# Side-chain swaps in a minibinder against toxin HicA

Target, toxin HicA: MTRRQKLIEKAMNNPAGIRFKELCLLAEHMGFQKRGGKGSHVVYERDGVEEILTFQDHKGMAKPYQVKQMLAVIEKYRLGERE

Starting binder: MSEEELYEIASDALEFFLEKLERRFPGDEEKYLSLGSRFAIDLFGYVRKALKENPDASLEEVLEQIRRILRRYPEVVPEEEIEAVLRRLEREFQ

Structure prediction before any mutation:
């Protein structure tokens, strides 16, 4: 099981236990690029994906609904199924 | 405008919108997932289209399109506040 797959499983099992930087890393592993983030939000965008993802750093932790949103996008577009 | 500049101004616009969204609907995750997500899709949809069809768009043209998108969301950015958002975007860009 890859590090990427382990992170997905961790996020699925415990969205509230995902650190902000882990969520950002997951998005980057899925091919998302950071498109800004001067303020309280970082913005991620990926060619071929309609959704625009915004993540907040809440004392080092990701907000659970943003983790769930990332997971839903992974499933919708079948991201990361090929290496 | 370059691809990098266009993405930067769009990201700033999204941040300003989310600031106003949080002020109007504090802690409301449903509003982020609905209005916030919809605005982001509208905005970055425009950016992707511009990169393909109008790669030489001026700042004035980009700000005008951002104005049109903002007008779709009066619950978050009232009409009287739109010009202030655009001026802030222009200052940050320059």
């Amino acid at each position: 099981m890859t590090r990427r797959q382990k992170l997905i499983e961790k996020a699925m099992n415990n969205p509230a236990g995902i650190r902000f930087k882990e969520l950002c890393l997951l998005a980057e592993h899925m091919g998302f690029q950071k498109r800004g983030g001067k303020g309280s939000h970082v913005v991620y965008e990926r060619d071929g994906v309609e959704e625009i993802l915004t993540f907040q750093d809440h004392k080092g932790m990701a907000k659970p609904y943003q983790v769930k949103q990332m997971l839903a996008v992974i499933e919708k577009y079948r991201l990361g199924e090929r290496e | 405008m370059s691809e990098e500049e266009l993405y930067e101004i769009a990201s700033d616009a999204l941040e300003f919108f989310l600031e106003k969204l949080e002020r109007r609907f504090p802690g409301d995750e449903e509003k982020y997932l609905s209005l916030g997500s919809r605005f982001a899709i509208d905005l970055f949809g425009y950016v992707r289209k511009a990169l393909k069809e109008n790669p030489d768009a001026s700042l004035e043209e980009v700000l005008e399109q951002i104005r049109r998108i903002l007008r779709r969301y009066p619950e978050v950015v009232p009409e009287e506040e739109i010009e202030a958002v655009l001026r802030r975007l222009e200052r940050e860009f320059q």

Every structure and outcome here is a computed prediction, and none is a laboratory measurement.

## Trial 1

Q: With the starting design as the reference, the best design so far, what does I41R in binder helix 3 do?

A: Predicted binding is essentially unchanged. Ile41 rests against the target's Glu50, while arginine only grazes Glu50, Glu51 and Ile52. The new positive charge forms no salt bridge with either glutamate, which may be why it adds nothing. The swap is not kept.

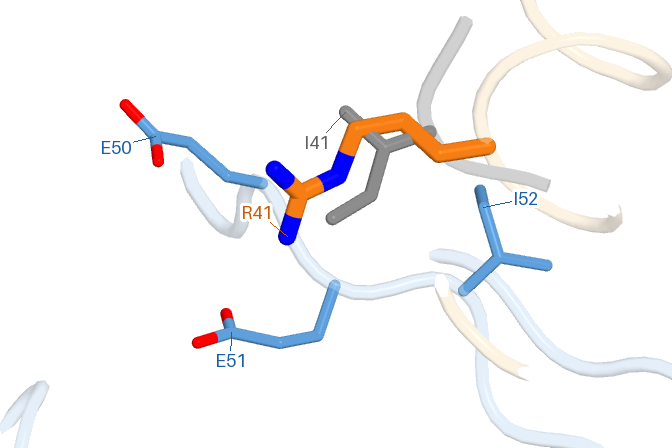
I41R, with the old side chain in gray, the new one in orange, and target Glu50, Glu51 and Ile52 in blue. In every panel, a dashed line is a polar contact in that particular model; the text counts only contacts that most of the models share.

## Trial 2

Q: How does A40I, also in helix 3, compare with the reference?

A: It is a poorer predicted binder. Ala40 sits against the target's Ile52, and with isoleucine the binder has no reliable modelled placement. A plausible reading is that this spot has room for a methyl group but not a larger, branched side chain. Alanine stays.

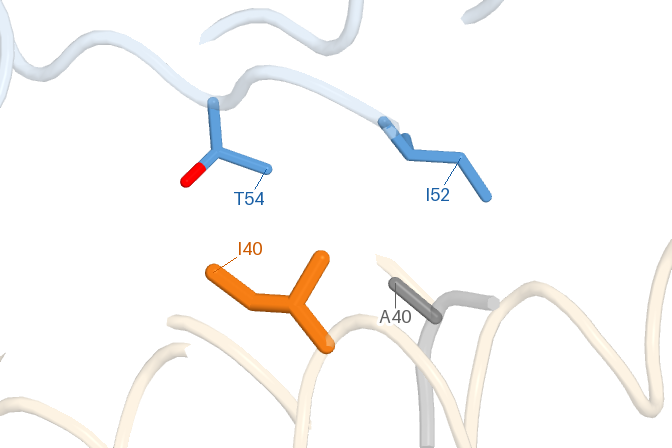
A40I beside target Ile52 and Thr54.

## Trial 3

Q: What follows from E8Q/D12E/L33Q, spread over helices 1 and 2?

A: Predicted binding is improved, and this design becomes the reference. Gln8 gives up Glu8's salt bridge to the target's Lys38, and Glu12 only brushes that lysine where Asp12 paired with it. Gln33 lies against the target's Tyr65, as leucine did. These contacts do not explain the gain, and no single swap can take the credit.

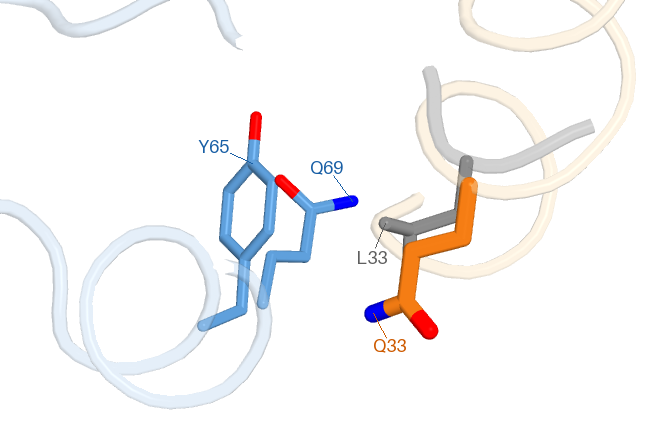
L33Q with target Tyr65 and Gln69.

## Trial 4

Q: F44E trades a ring in helix 3 for an acid. What is the result?

A: The modelled interaction gets much weaker, and the binder's position becomes uncertain. Phe44 covers the target's Val43 and Ile52, both hydrophobic. Glutamate probably loses that packing while putting a charge where water cannot easily reach it. The reference keeps Phe44.

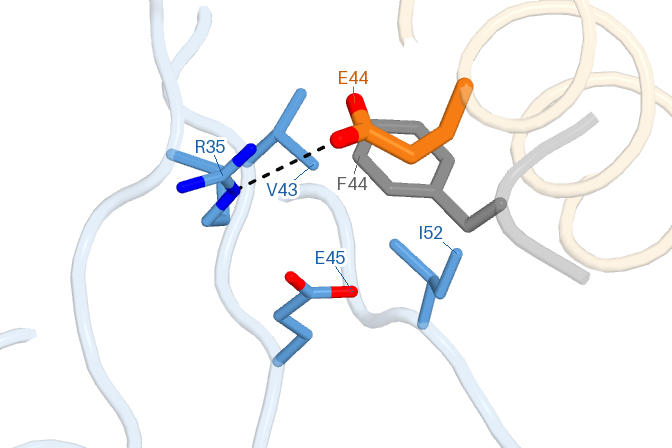
F44E among target Arg35, Val43, Glu45 and Ile52.

## Trial 5

Q: How does the binder fare with R48Q in helix 3?

A: It underperforms in silico. Arg48 forms a salt bridge with the target's Glu45 and hydrogen bonds to the backbone of Arg46 and Val49. Glutamine hydrogen bonds to Glu45 and touches Ile52, but the charge pairing and backbone bonds disappear, and the binder shifts. Arginine's charge and reach both seem useful, and it stays.

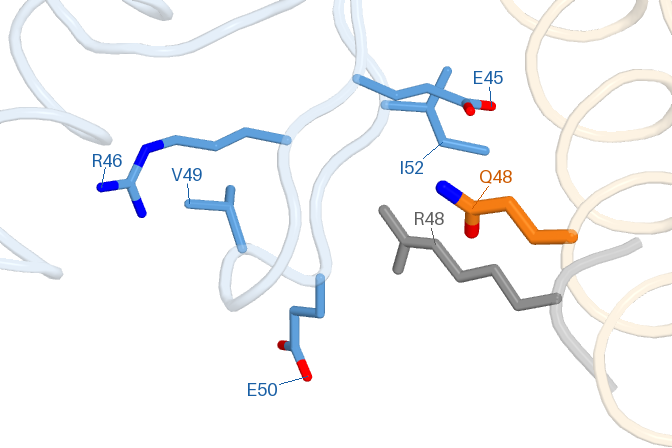
R48Q with target Glu45, Arg46, Val49 and Ile52.

## Trial 6

Q: What happens with I41M, which puts a flexible, unbranched side chain in helix 3?

A: Predicted binding is reduced, so Ile41 remains. Methionine loses the packing against the target's Glu50 and only skims Ile52. Arginine also gave up that packing, at no evident cost, so the lost contact alone does not account for the result.

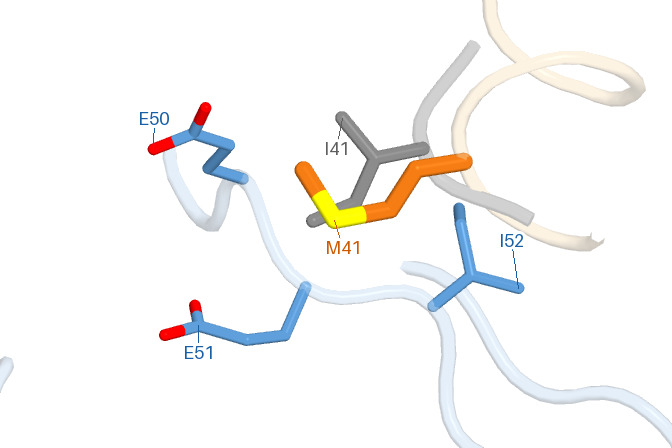
I41M near target Glu50, Glu51 and Ile52.

## Trial 7

Q: What is the effect of L14E/L18Q/R48K, in helices 1 and 3?

A: Predicted binding is sharply reduced, with no dependable placement of the binder. In the reference, Leu14 lies on the target's Val43 and Thr54, Leu18 on His41 and Thr54, and Arg48 pairs with Glu45. Making both leucines polar probably spoils their packing on the target's strands, although lysine's more limited hydrogen bonding may contribute. All three swaps are dropped.

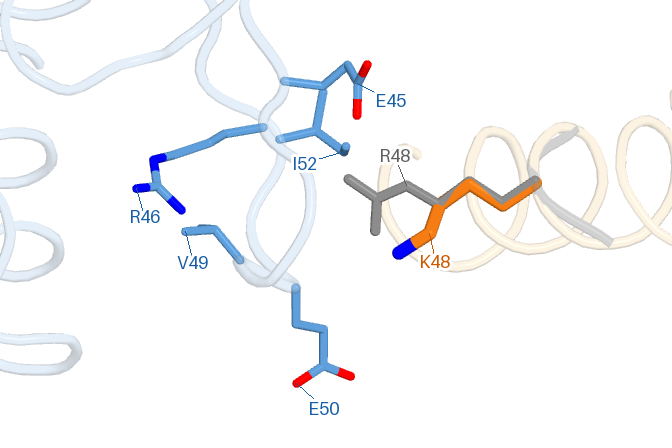
R48K, laid onto the earlier design's pose, with target Glu45, Arg46 and Val49.

## Trial 8

Q: S37Q lengthens a polar side chain in helix 3. How does the complex respond?

A: The modelled interaction gets stronger, and Gln37 joins the reference. Serine hardly reaches the target's Gln69, whereas glutamine lies against Glu51 and hydrogen bonds to the backbone of Ile52. The extra length appears to bring an amide within range of this target loop. The binder's Phe44 also picks up contact with target Arg35.

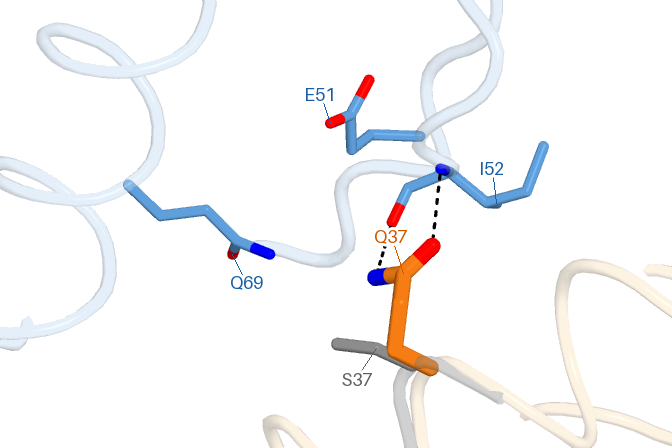
S37Q with target Glu51, Ile52 and Gln69.

## Trial 9

Q: What does S11D in helix 1 do?

A: It is predicted to destabilize the complex greatly and is discarded. Ser11 hydrogen bonds to the backbone of the target's Arg35 and fits against Gly36 and Val43. Aspartate instead bonds to the Gly37 backbone and pairs with Lys38, but the binder shifts, and its Leu14 and Leu18 lose target Val43 and Thr54, respectively. The new salt bridge apparently cannot repay the disturbed fit.

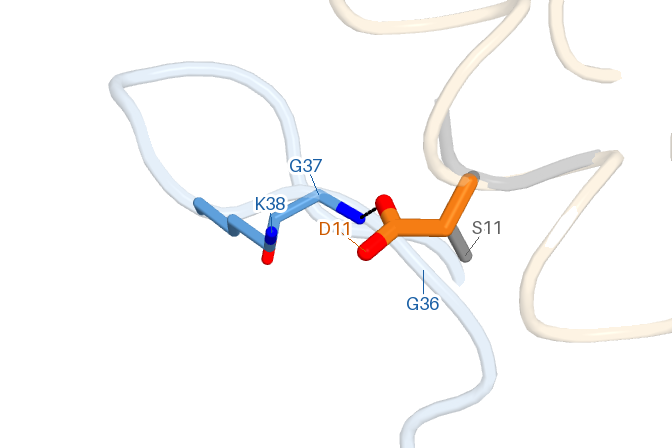
S11D, with the old binder laid onto the new pose, beside target Gly36, Gly37 and Lys38.

## Trial 10

Q: How does R23K, an exchange of basic residues in helix 1, perform?

A: Predicted binding stays about the same. Neither side chain makes a lasting contact with the target, and the charge is preserved, so the interface probably has little to respond to. The reference retains Arg23.

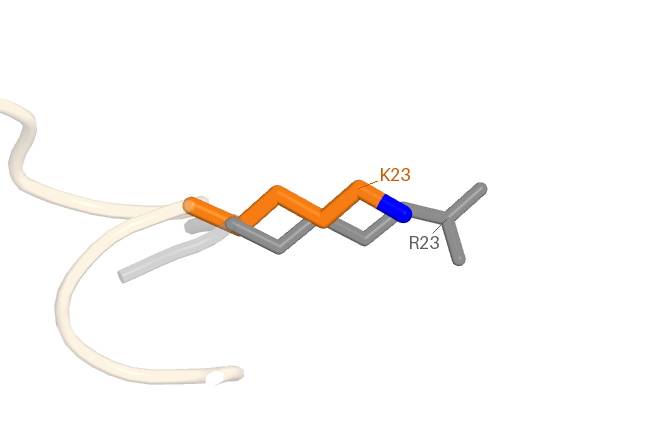
R23K, with no target residue close enough to be drawn.

## Trial 11

Q: What comes of S11T/L18F/R48E, across helices 1 and 3?

A: The variant is a far poorer predicted binder and is set aside. Thr11 still touches the target's Gly36 but lacks serine's contacts with Arg35 and Val43. Phe18 meets target Thr54, as leucine did. Glu48 replaces the salt bridge to target Glu45 with two neighboring negative charges. That repulsion is a likely contributor, though this trial does not isolate it.

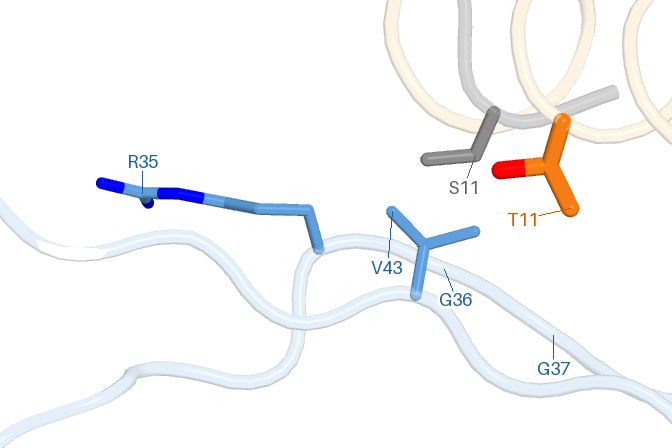
S11T with target Arg35, Gly36, Gly37 and Val43.

## Trial 12

Q: S11A removes a hydroxyl from helix 1. What is the outcome?

A: The variant roughly matches the reference in silico. Alanine loses the hydrogen bond to the target's Arg35 backbone but still nestles against Gly36 and Val43. Taken with S11D, this suggests that being small and uncharged matters more here than the hydroxyl does. Ser11 stays.

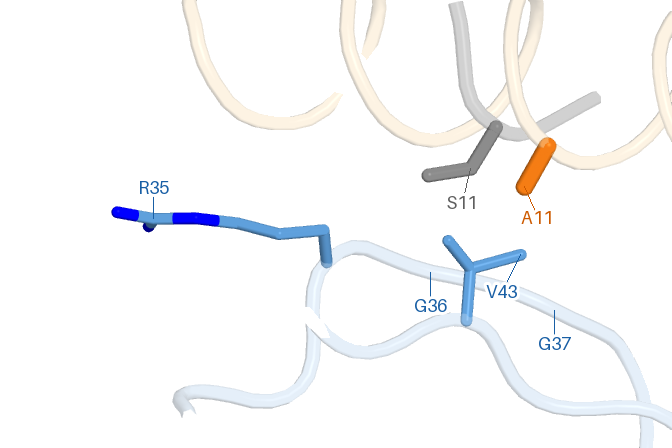
S11A against target Arg35, Gly36, Gly37 and Val43.

## Trial 13

Q: What happens when Q8D places a short acid in helix 1?

A: The modelled interaction gets weaker, and Gln8 is retained. Glutamine lightly touches the target strand from Arg35 to Lys38, while aspartate grazes only Arg35, and the binder's Ser11 loses target Val43. A preference for a neutral side chain would also fit Trial 3, but such faint contacts leave the cause uncertain.

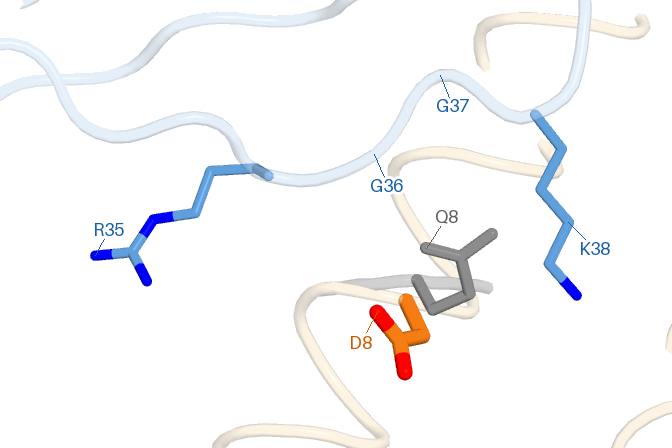
Q8D alongside target Arg35, Gly36, Gly37 and Lys38.

## Trial 14

Q: E15F trades an acid in helix 1 for a ring. What is the result?

A: It outperforms the reference in silico and takes its place. Glu15 touches the target's His41 and hydrogen bonds to the backbone of Lys38 and Gly39. Phenylalanine gives up those bonds and spreads over Gly37, Lys38, His41, Val42, Val43 and Thr54. Covering this strand surface with a broad nonpolar ring is probably worth more than hydrogen bonds that compete with water.

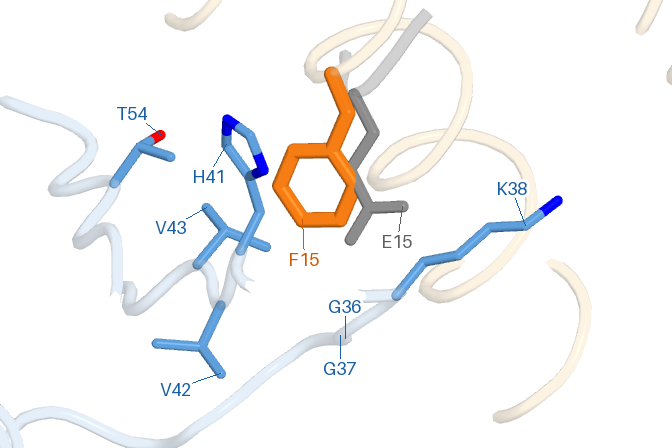
E15F with target Gly37, Lys38, His41, Val42, Val43 and Thr54.

## Trial 15

Q: How does Q33F in helix 2 compare?

A: Predicted binding is effectively unchanged, and the swap is not adopted. Gln33 now only brushes the target's Tyr65, while phenylalanine settles against Gln69. The binder's Tyr32 gains hydrogen bonds to target Gln69 and the Thr54 backbone. Added contacts evidently do not guarantee a better prediction.

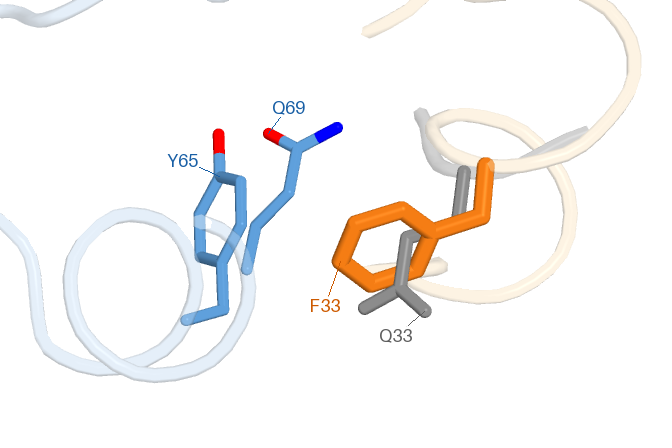
Q33F near target Tyr65 and Gln69.

## Trial 16

Q: What does S11E/Q37Y/E92Q, in helices 1, 3 and 5, do?

A: Predicted binding is greatly reduced, and no trustworthy arrangement of the complex emerges. In the reference, Ser11 sits on the target's Gly36, Gln37 engages Glu51 and Ile52, and Glu92 pairs with Lys38. Glutamate may crowd position 11, tyrosine may miss the backbone bond, and Gln92 cannot form a salt bridge. These effects cannot be separated, and none of the swaps is kept.

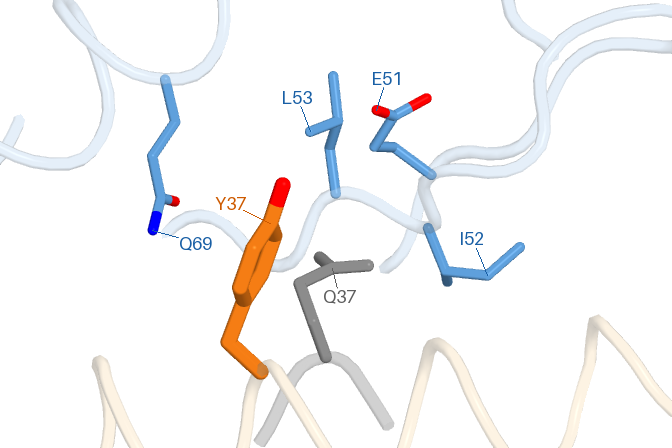
Q37Y with target Glu51, Ile52, Leu53 and Gln69.

## Trial 17

Q: How does Q8N/F15Q/Q37K, in helices 1 and 3, fare?

A: It underperforms by a wide margin in silico, and the binder cannot be placed with confidence. The swaps remove Gln8, now bonded to the target's Gly37 backbone, along with Phe15's broad packing and Gln37's amide at target Ile52. Since Phe15 and Gln37 each helped when introduced alone, their loss plausibly contributes. The reference stands.

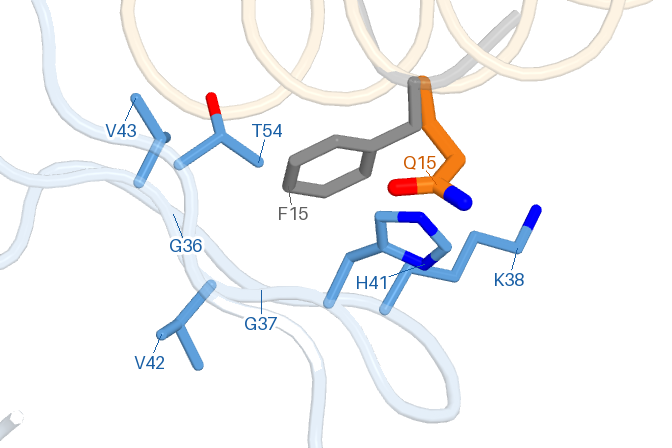
F15Q, laid onto the earlier design's pose, with target Gly37, Lys38, His41, Val43 and Thr54.

## Trial 18

Q: What follows from E3Y/Y7F/I41N, in helices 1 and 3?

A: The modelled interaction becomes far weaker, and the swaps are rejected. Glu3 has no stable target contact and Tyr7 leans on the target's Arg35, while their replacements both merely graze Arg35 and Glu45. Asn41 exchanges packing on target Glu50 for a faint touch of Glu51. The binder's Ser11, Gln37 and Phe44 also lose contacts, suggesting a general loosening that cannot be assigned to one swap.

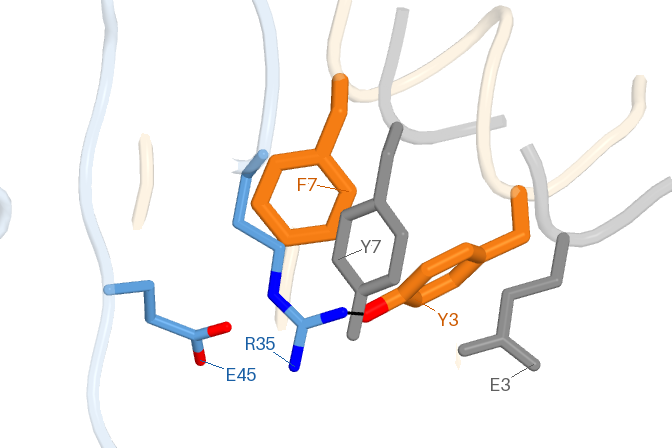
Y7F and E3Y beside target Arg35 and Glu45.

## The final design

The best design is the one from Trial 14, which carries E8Q/D12E/E15F/L33Q/S37Q. It is a far better predicted binder than the start, and its interface is modelled with confidence.

Final binder: MSEEELYQIASEALFFFLEKLERRFPGDEEKYQSLGQRFAIDLFGYVRKALKENPDASLEEVLEQIRRILRRYPEVVPEEEIEAVLRRLEREFQ

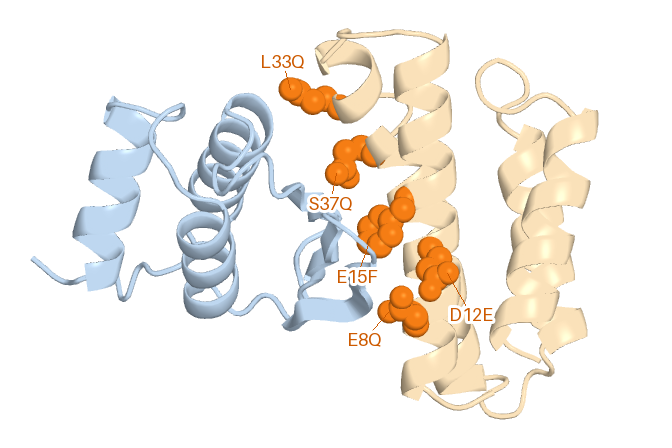
The whole final complex, with the target in pale blue, the binder in pale orange, and side chains that differ from the start as orange spheres.

## What HicA wants from a binder

The predictions favor hydrophobic cover for the target's strands and the neighboring Ile52. The binder's Phe15 spreads over the surface around His41, Val43 and Thr54, and its Phe44 spans Arg35, Val43 and Ile52. Single swaps favor the ring over glutamate at both positions. The binder's Leu14 and Leu18 extend this patch, though they are changed only in combination.

Close-fitting spots appear to want small side chains: serine or alanine at binder position 11, against target Gly36, and alanine at position 40, against target Ile52.

Around this core, the predictions favor long polar side chains, with binder Gln37 reaching the target's Ile52 backbone and Arg48 pairing with target Glu45. Glutamine is preferred to aspartate at binder position 8, and isoleucine to methionine at 41. In the final model, binder Tyr7 rests on target Arg35, and Glu12 and Glu92 form salt bridges with target Lys38, but no trial isolates their value. Binder positions 23 and 33 tolerate the swaps tried.

The predictions disfavor acids at binder positions 11 and 44, extra bulk at 40, and loss of arginine at 48. They also caution against gaining a salt bridge at the expense of the surrounding packing.